A histidine on one of the target's helices marked the middle of this site, where a phenylalanine, a tryptophan and an aspartate from the starting binder converged. Around it lay a short loop, another histidine and a spread of positively charged side chains. The target was an ArsR family transcriptional regulator from Halobacteria, and the binder was a 93-residue minibinder that faced it with helices 1 and 3. Nothing was measured at the bench: all structures and outcomes here were computed.

Target sequence: MSVEEQLTDTQREVVEVLREGRATPQHIEQNTTIPSKHAVQHHLKELRLADVVIKVNTGLYELSDEFDN

Starting binder: SLEDFREAKKLYLTARQDYLNFLVKAKGVESTPYLERLLREVKTALDQIEAIVAQGEGADLARVQALYKRVETLGDKIWAAFDAYEEAVEAAQ

Predicted starting complex, target first:
Amino acid sequence: MSVEEQLTDTQREVVEVLREGRATPQHIEQNTTIPSKHAVQHHLKELRLADVVIKVNTGLYELSDEFDN
Amino acid sequence: SLEDFREAKKLYLTARQDYLNFLVKAKGVESTPYLERLLREVKTALDQIEAIVAQGEGADLARVQALYKRVETLGDKIWAAFDAYEEAVEAAQ
Repeated sequence: MSVEEQLTDTQREVVEVLREGRATPQHIEQNTTIPSKHAVQHHLKELRLADVVIKVNTGLYELSDEFDN
Repeated sequence: SLEDFREAKKLYLTARQDYLNFLVKAKGVESTPYLERLLREVKTALDQIEAIVAQGEGADLARVQALYKRVETLGDKIWAAFDAYEEAVEAAQ
């Protein structure tokens, strides 16, 4: 089963925002059903551990090249 | 009002989940007196929100919103501490 198939619905929401470009946790919160910026940060950490997301710098995230094919 | 109660409860549940997530992440980070104080301050604010929400339709939404803002501010500091720890570990490698 691919990494994309293992994502939760919430994780897919985060990924779909990042398909449009780099984003902050606040931007992701504003464009998903996730109820807080800190919940977004928690999901971003999980996605980083799965190599789906990379941290560009403090507060800025994008999809990894390997995932975004 | 019933609307106020529903919103206060929503803020409580959000803050509670944020606190639980802080605790999970904190297990993977070096414990410091600073981080422990921040987590206790979040728990204190969360307990205060819970007590207000327990009043039902009499819950003071403005007070809950102020406490939630405090949770948000503390959470920013907690995540900054998480980030500082990660940077320190990476620099040591």

That central histidine was target His38. Binder helix 1 ran from target Pro35 and Ser36 past His38 to His42 and Lys45. Helix 3 laid its Trp79 against the same target helix and offered acidic side chains to target Lys37, Lys45, Arg48 and Lys55. Every mutation below was made in the binder, and each design was built on the running best and compared with it.

## Design 1: positions 25 and 83

The first design had serine in place of Lys25 and glutamine in place of Asp83. Lys25 had rested against target Lys45, bringing like charges together, while Asp83 had formed a salt bridge with target Lys55. Predicted affinity rose, and this became the running best.

Ser25 only grazed target His42 and Lys45, and Gln83 hydrogen-bonded to target Lys55. Binder Trp79 gave up its packing on target His38 and gained contact with Lys45. Relief of the repulsion between lysines was a likely benefit, though this design alone could not separate the mutations.

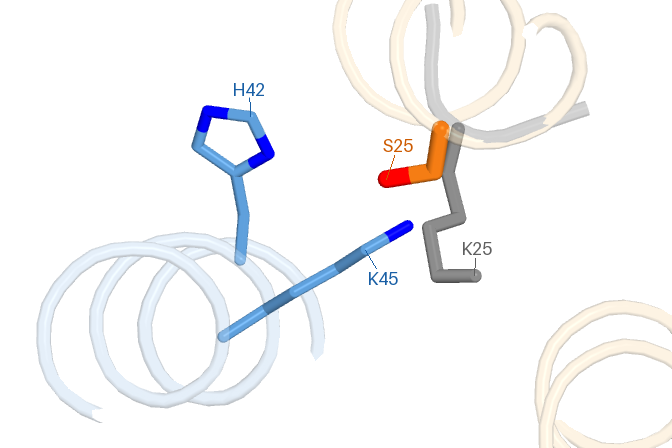
Serine (orange) in place of Lys25 (gray), with target His42 and Lys45 (blue). In every panel, a dashed line is a polar contact in that particular model; only those that persist from model to model count as bonds in the text.

## Design 2: positions 72 and 76

Threonine went in place of Glu72, which had brushed target His38, and valine in place of Asp76, which had made a salt bridge to target Lys37 and hydrogen bonds to His38. The pair was computed to be strongly unfavorable and was dropped.

No reliable bound arrangement emerged. Valine has neither charge nor side-chain hydrogen bonding, so losing the aspartate was the likelier cause, although Thr72 may have contributed.

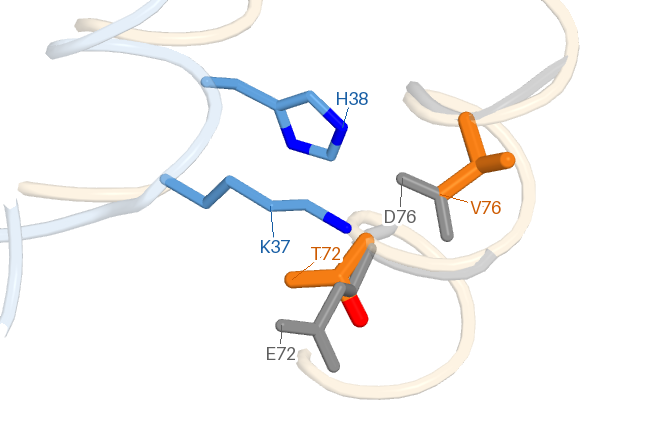
Valine in place of Asp76 and threonine in place of Glu72, overlaid on the earlier pose with target Lys37 and His38.

## Design 3: positions 22 and 58

This design carried lysine in place of Phe22 and serine in place of Gly58. Phe22 had lain against target His38; Gly58 sat in a loop without lasting target contact. Predicted affinity fell sharply, and neither mutation was kept.

The binder could not be placed with confidence. Lysine probably both deprived the histidine of an aromatic partner and brought positive charge to a basic surface. An effect of serine on the loop could not be excluded.

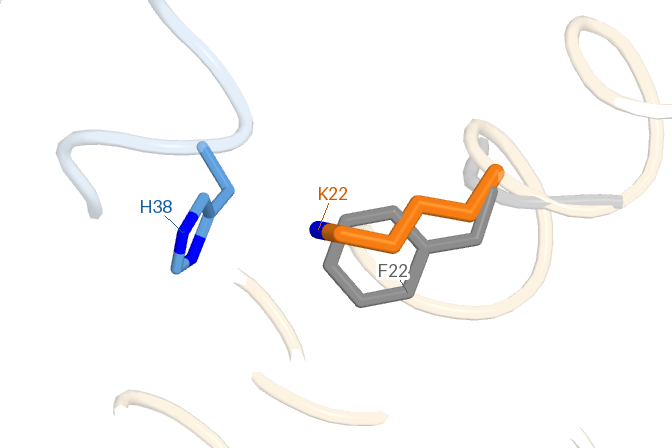
Lysine in place of Phe22, superimposed on the earlier pose beside target His38.

## Design 4: positions 75 and 86

Next came serine in place of Gly75, at the edge of target His38, and tryptophan in place of Glu86, then salt-bridged to target Arg48 and Lys55. The combination was predicted to be highly deleterious, leaving design 1 as the running best.

The binding geometry became uncertain. Tryptophan could not have replaced the charge pairing, and serine may have crowded the histidine, so either mutation could have been responsible.

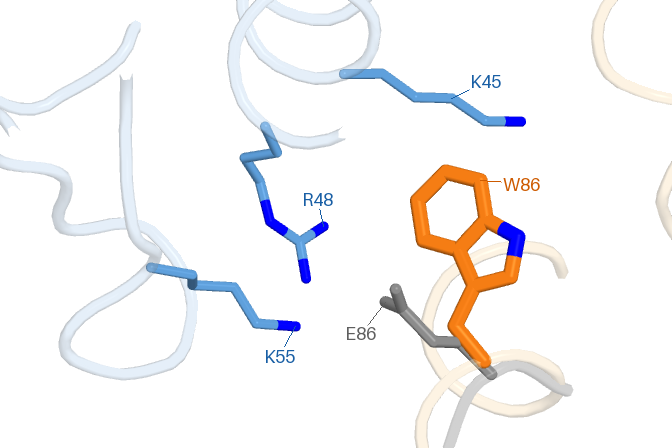
Tryptophan in place of Glu86, laid onto the earlier pose with target Lys45, Arg48 and Lys55.

## Design 5: position 83

Aspartate returned in place of Gln83, which had hydrogen-bonded to target Lys55. The reversion was computed to be favorable and was carried forward.

The salt bridge to target Lys55 reappeared, as did the packing of binder Trp79 against target His38. A charged partner apparently suited the lysine better than a neutral amide. The running best now differed from the start only by Ser25, which tied the earlier gain to that mutation.

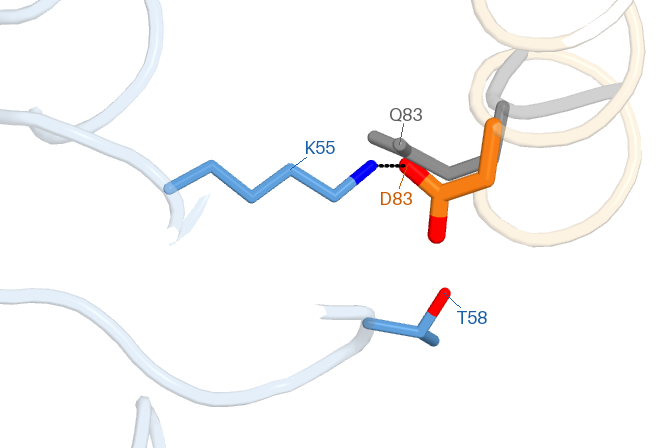
Aspartate in place of Gln83, with target Lys55 and Thr58.

## Design 6: position 75

The sole mutation was alanine in place of Gly75, a helix 3 residue in slight contact with target His38. Predicted affinity fell steeply, so glycine stayed.

No dependable complex was obtained. Alanine usually stabilizes a helix relative to glycine, which suggested a problem of space: even a methyl group may have obstructed the approach of target His38. The same crowding would fit the serine in design 4.

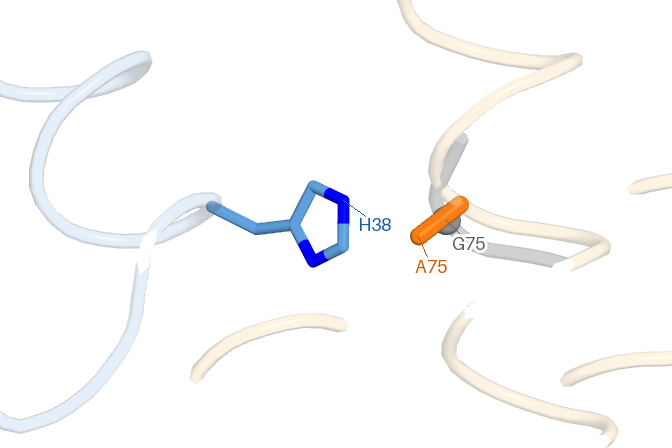
Alanine in place of Gly75, beside target His38.

## Design 7: positions 14, 68 and 86

This design combined serine in place of Thr14, arginine in place of Tyr68 and aspartate in place of Glu86. On the target, Thr14 had packed against Pro35, Tyr68 had skimmed Ser36, and Glu86 had paired with Arg48 and Lys55. The set was computed to be very unfavorable and was discarded.

Without a trustworthy pose, the cause remained open. Aspartate might have been too short for its partners, serine offered the proline less surface, and arginine added positive charge near a basic site.

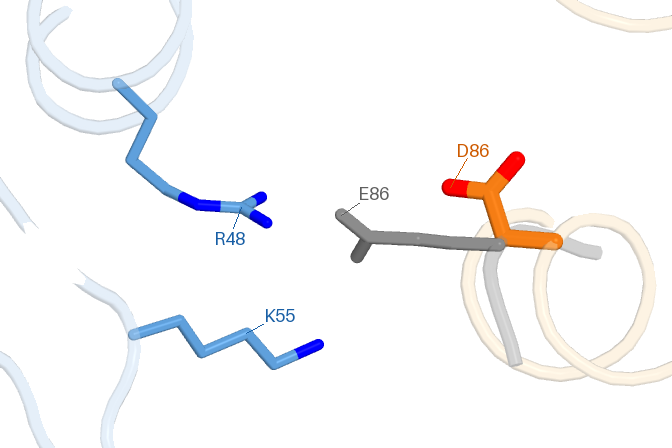
Aspartate in place of Glu86, overlaid on the earlier pose with target Arg48 and Lys55.

## Design 8: positions 14 and 76

Phenylalanine was introduced in place of Thr14, the neighbor of target Pro35, and tyrosine in place of Asp76, the partner of target Lys37 and His38. Together they were predicted to be severely deleterious, and design 5 remained the running best.

The binder's position was unresolved. As in design 2, removing the Asp76 carboxylate was a plausible cause, though either new ring could also have been too bulky.

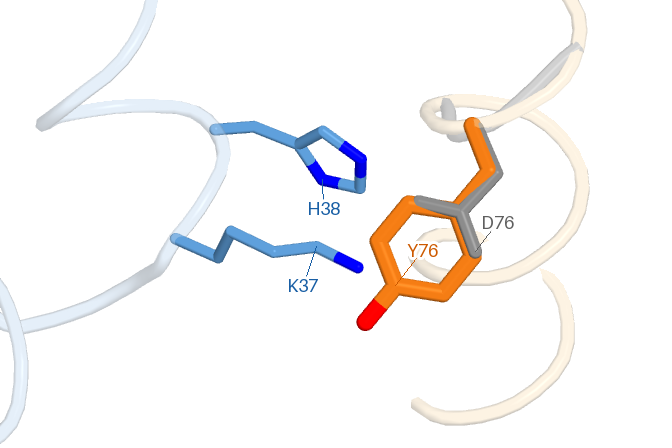
Tyrosine in place of Asp76, superimposed on the earlier pose with target Lys37 and His38.

## Design 9: position 9

Leucine stood in place of Lys9, a helix 1 residue with no persistent target contact. The mutation was predicted to be neutral and was not retained.

Leu9 did not engage the target either. This position seemed too remote from the interface for its charge to matter much.

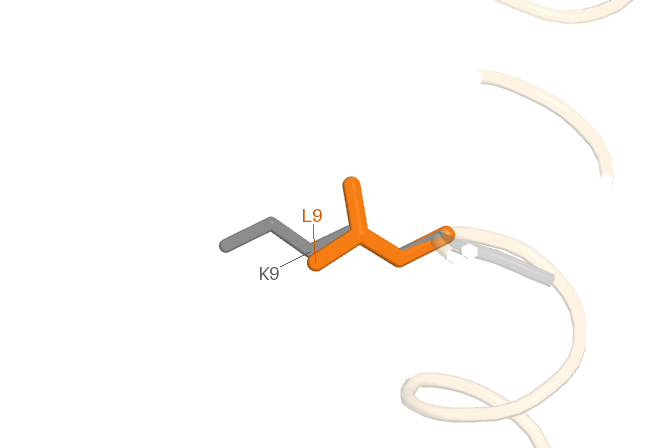
Leucine in place of Lys9, with no target residue near enough to draw.

## Design 10: positions 20, 25 and 79

Here the binder had arginine in place of Leu20, aspartate in place of Ser25 and glutamine in place of Trp79. Leu20 had made no regular target contact, Ser25 had a backbone hydrogen bond with target Lys45, and Trp79 had covered target His38, Gln41, His42 and Lys45. The combination was predicted to be beneficial, and all three mutations entered the running best.

Asp25 kept the backbone bond, packed against target His42 and Lys45, and hydrogen-bonded to His42. Gln79 leaned only on target Gln41, Arg20 stayed out of the interface, and binder Val24 lost its packing on target His42. An acid beside the histidine and lysine plausibly outweighed the reduced packing, but no variant isolated its contribution.

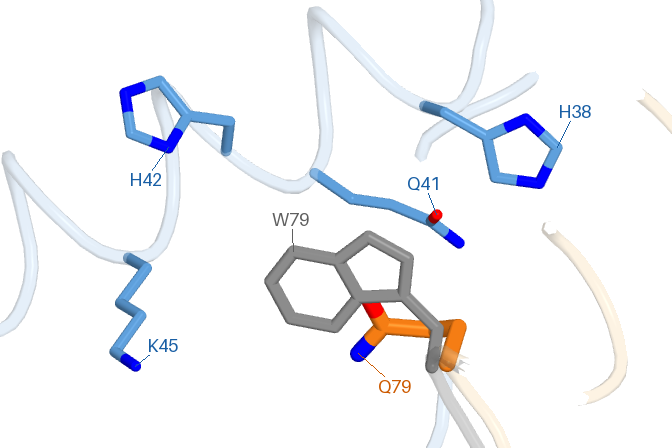
Glutamine in place of Trp79, with target His38, Gln41, His42 and Lys45.

## Design 11: position 87

Leucine was tried in place of Glu87, which had hydrogen-bonded to target Thr58. Predicted affinity was essentially unchanged, and the glutamate was kept.

Leu87 found no stable partner on the target. The lost bond was probably worth little, as is common at an interface rim where water competes.

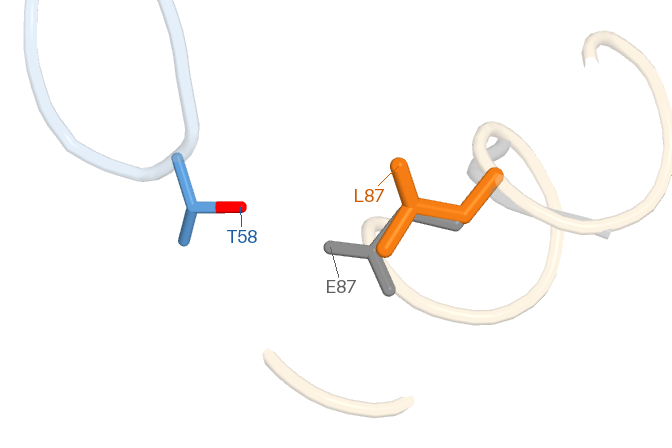
Leucine in place of Glu87, near target Thr58.

## Design 12: positions 25 and 72

Two acids changed length, with glutamate in place of Asp25 and aspartate in place of Glu72. Asp25 had packed and hydrogen-bonded with target His42 and Lys45, whereas Glu72 had scarcely reached target His38. The exchange was computed to be unfavorable and was not adopted.

Glu25 still lay against target Lys45 but lost the hydrogen bonds and the His42 packing. Asp72 gained hydrogen bonds with target His38. The extra methylene at position 25 may have spoiled a close fit that those new bonds could not make up for.

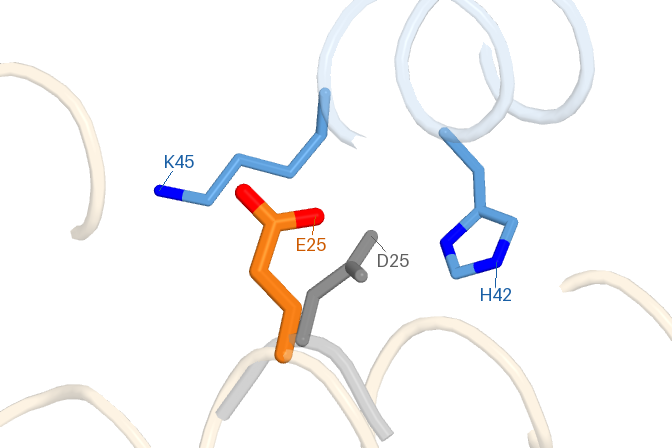
Glutamate in place of Asp25, with target His42 and Lys45.

## Design 13: positions 18, 24 and 87

The mutations were tyrosine in place of Asp18, threonine in place of Val24 and glutamine in place of Glu87. Asp18 had hydrogen-bonded to target Ser36 and Glu87 to target Thr58, while Val24 had lightly touched target His42. Predicted affinity fell a long way, and the set was rejected.

No convincing pose was found. Since position 87 had tolerated leucine and Val24 was peripheral, suspicion fell mainly on the large tyrosine beside the target loop, although it was never tested alone.

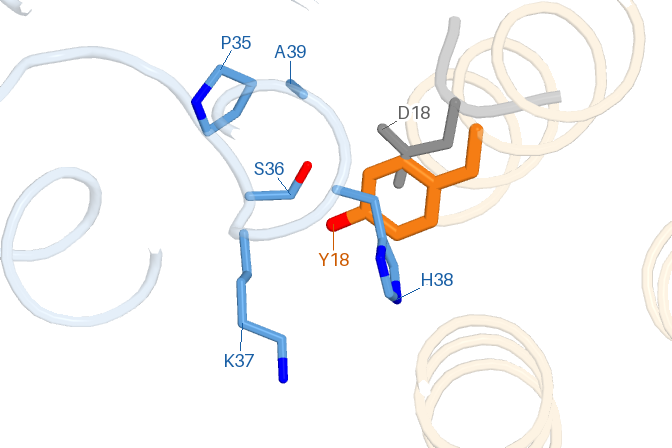
Tyrosine in place of Asp18, with target Pro35, Ser36, Lys37, His38 and Ala39.

## Design 14: positions 21 and 25

This design put leucine in place of Asn21, which had rested on target His42, and isoleucine in place of Asp25, which had engaged target His42 and Lys45. The pair was predicted to be strongly deleterious, so design 10 stayed the running best.

Leu21 packed against target Ala39 and His42, but Ile25 made no sustained contact, and binder Asp76 lost its hydrogen bond to target His38. The missing polar contacts probably mattered more than the added packing.

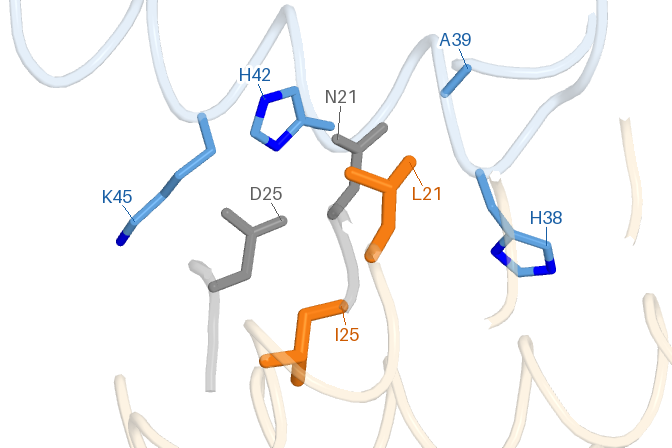
Leucine in place of Asn21 and isoleucine in place of Asp25, with target His38, Ala39, His42 and Lys45.

## Design 15: position 21

Methionine in place of Asn21 was the only change, at a position that had packed against target His42. It was predicted to be neutral, and asparagine remained.

Met21 reached target Ala39 as well as His42, as leucine had. Position 21 thus accepted a hydrophobic side chain without clear gain, suggesting that Ile25 had been the main liability in design 14.

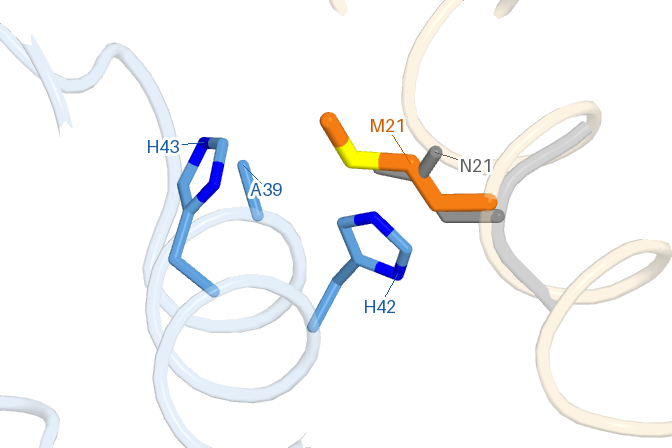
Methionine in place of Asn21, with target Ala39, His42 and His43.

## Design 16: positions 21 and 25

Valine went in place of Asn21 and leucine in place of Asp25. Both old residues had contacted target His42, and Asp25 had also held target Lys45. The result was computed to be markedly unfavorable and was set aside.

Val21 preserved the packing on target His42, while Leu25 only brushed target Lys45. Elsewhere, binder Phe82 came against that lysine and binder Glu87 lost its bond to target Thr58. A nonpolar residue at position 25 again seemed a poor match for this polar patch.

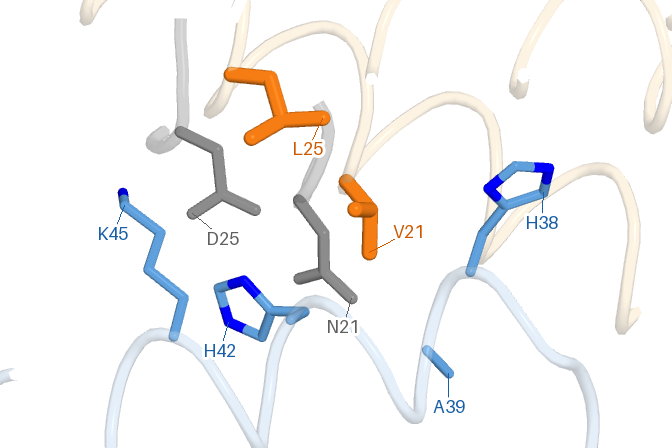
Leucine in place of Asp25 and valine in place of Asn21, with target His38, Ala39, His42 and Lys45.

## Design 17: positions 76 and 83

Helix 3 received glutamine in place of Asp76 and leucine in place of Asp83. Asp76 had paired with target Lys37 and hydrogen-bonded to His38, and Asp83 had paired with target Lys55. A large fall in predicted affinity followed, and both aspartates were retained.

The complex had no well-defined arrangement. Losing negative charge opposite the target's lysines was the likely reason, consistent with designs 2, 5 and 8, though each mutation's share was unknown.

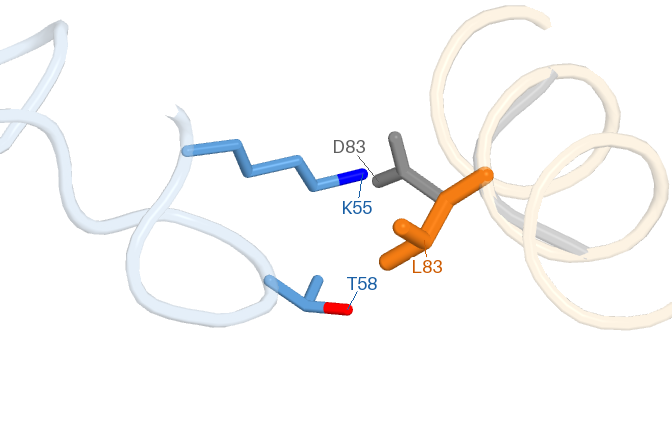
Leucine in place of Asp83, laid onto the earlier pose with target Lys55 and Thr58.

## Design 18: positions 14 and 25

This design had leucine in place of Thr14, which had sat against target Pro35, and tyrosine in place of Asp25, the partner of target His42 and Lys45. The mutations were predicted to be highly deleterious and were not carried forward.

Leu14 still contacted the proline. Tyr25 lay against target Lys45 but lacked the aspartate's hydrogen bonds and its His42 contact. That loss was the likelier explanation, though a cost from Leu14 remained possible.

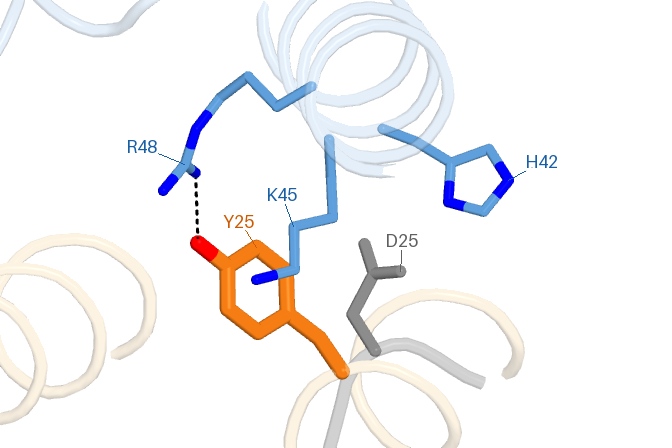
Tyrosine in place of Asp25, with target His42, Lys45 and Arg48.

## The resulting binder and the target's preferences

Design 10 was the best overall, with predicted binding far better than that of the start. It carried arginine in place of Leu20, aspartate in place of Lys25 and glutamine in place of Trp79.

Final binder: SLEDFREAKKLYLTARQDYRNFLVDAKGVESTPYLERLLREVKTALDQIEAIVAQGEGADLARVQALYKRVETLGDKIQAAFDAYEEAVEAAQ

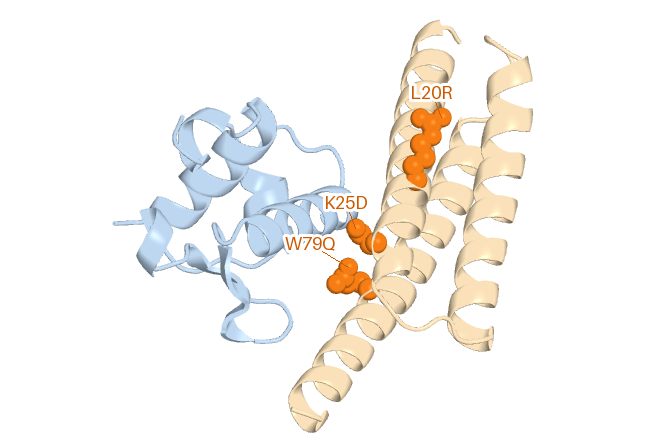
The whole final complex, with the target in pale blue, the binder in pale orange and the side chains that differ from the start as orange spheres.

The predictions favored an acidic face on binder helix 3, with Asp76 meeting target Lys37 and His38, Asp83 meeting target Lys55, and Glu86 meeting target Arg48 and Lys55. Of these, only the preference for Asp83 was shown by a single mutation. On helix 1 they favored a short polar residue at position 25, opposite target His42 and Lys45. Serine beat lysine there, and the best design had aspartate, while designs with glutamate, isoleucine, leucine or tyrosine all lost ground, each alongside another mutation.

Near target His38, the predictions favored leaving binder Gly75 without a side chain and, less certainly, keeping Phe22 aromatic. Binder Thr14 and Asp18 supplied compact partners for target Pro35 and Ser36, though neither was varied alone. There was more freedom at binder positions 9, 21 and 87, and position 79 did not need a large ring in the final context. The changes to avoid, by these predictions, were positive charge facing the basic site, loss of the salt-bridging acids, any bulk at position 75 and long or hydrophobic side chains at position 25.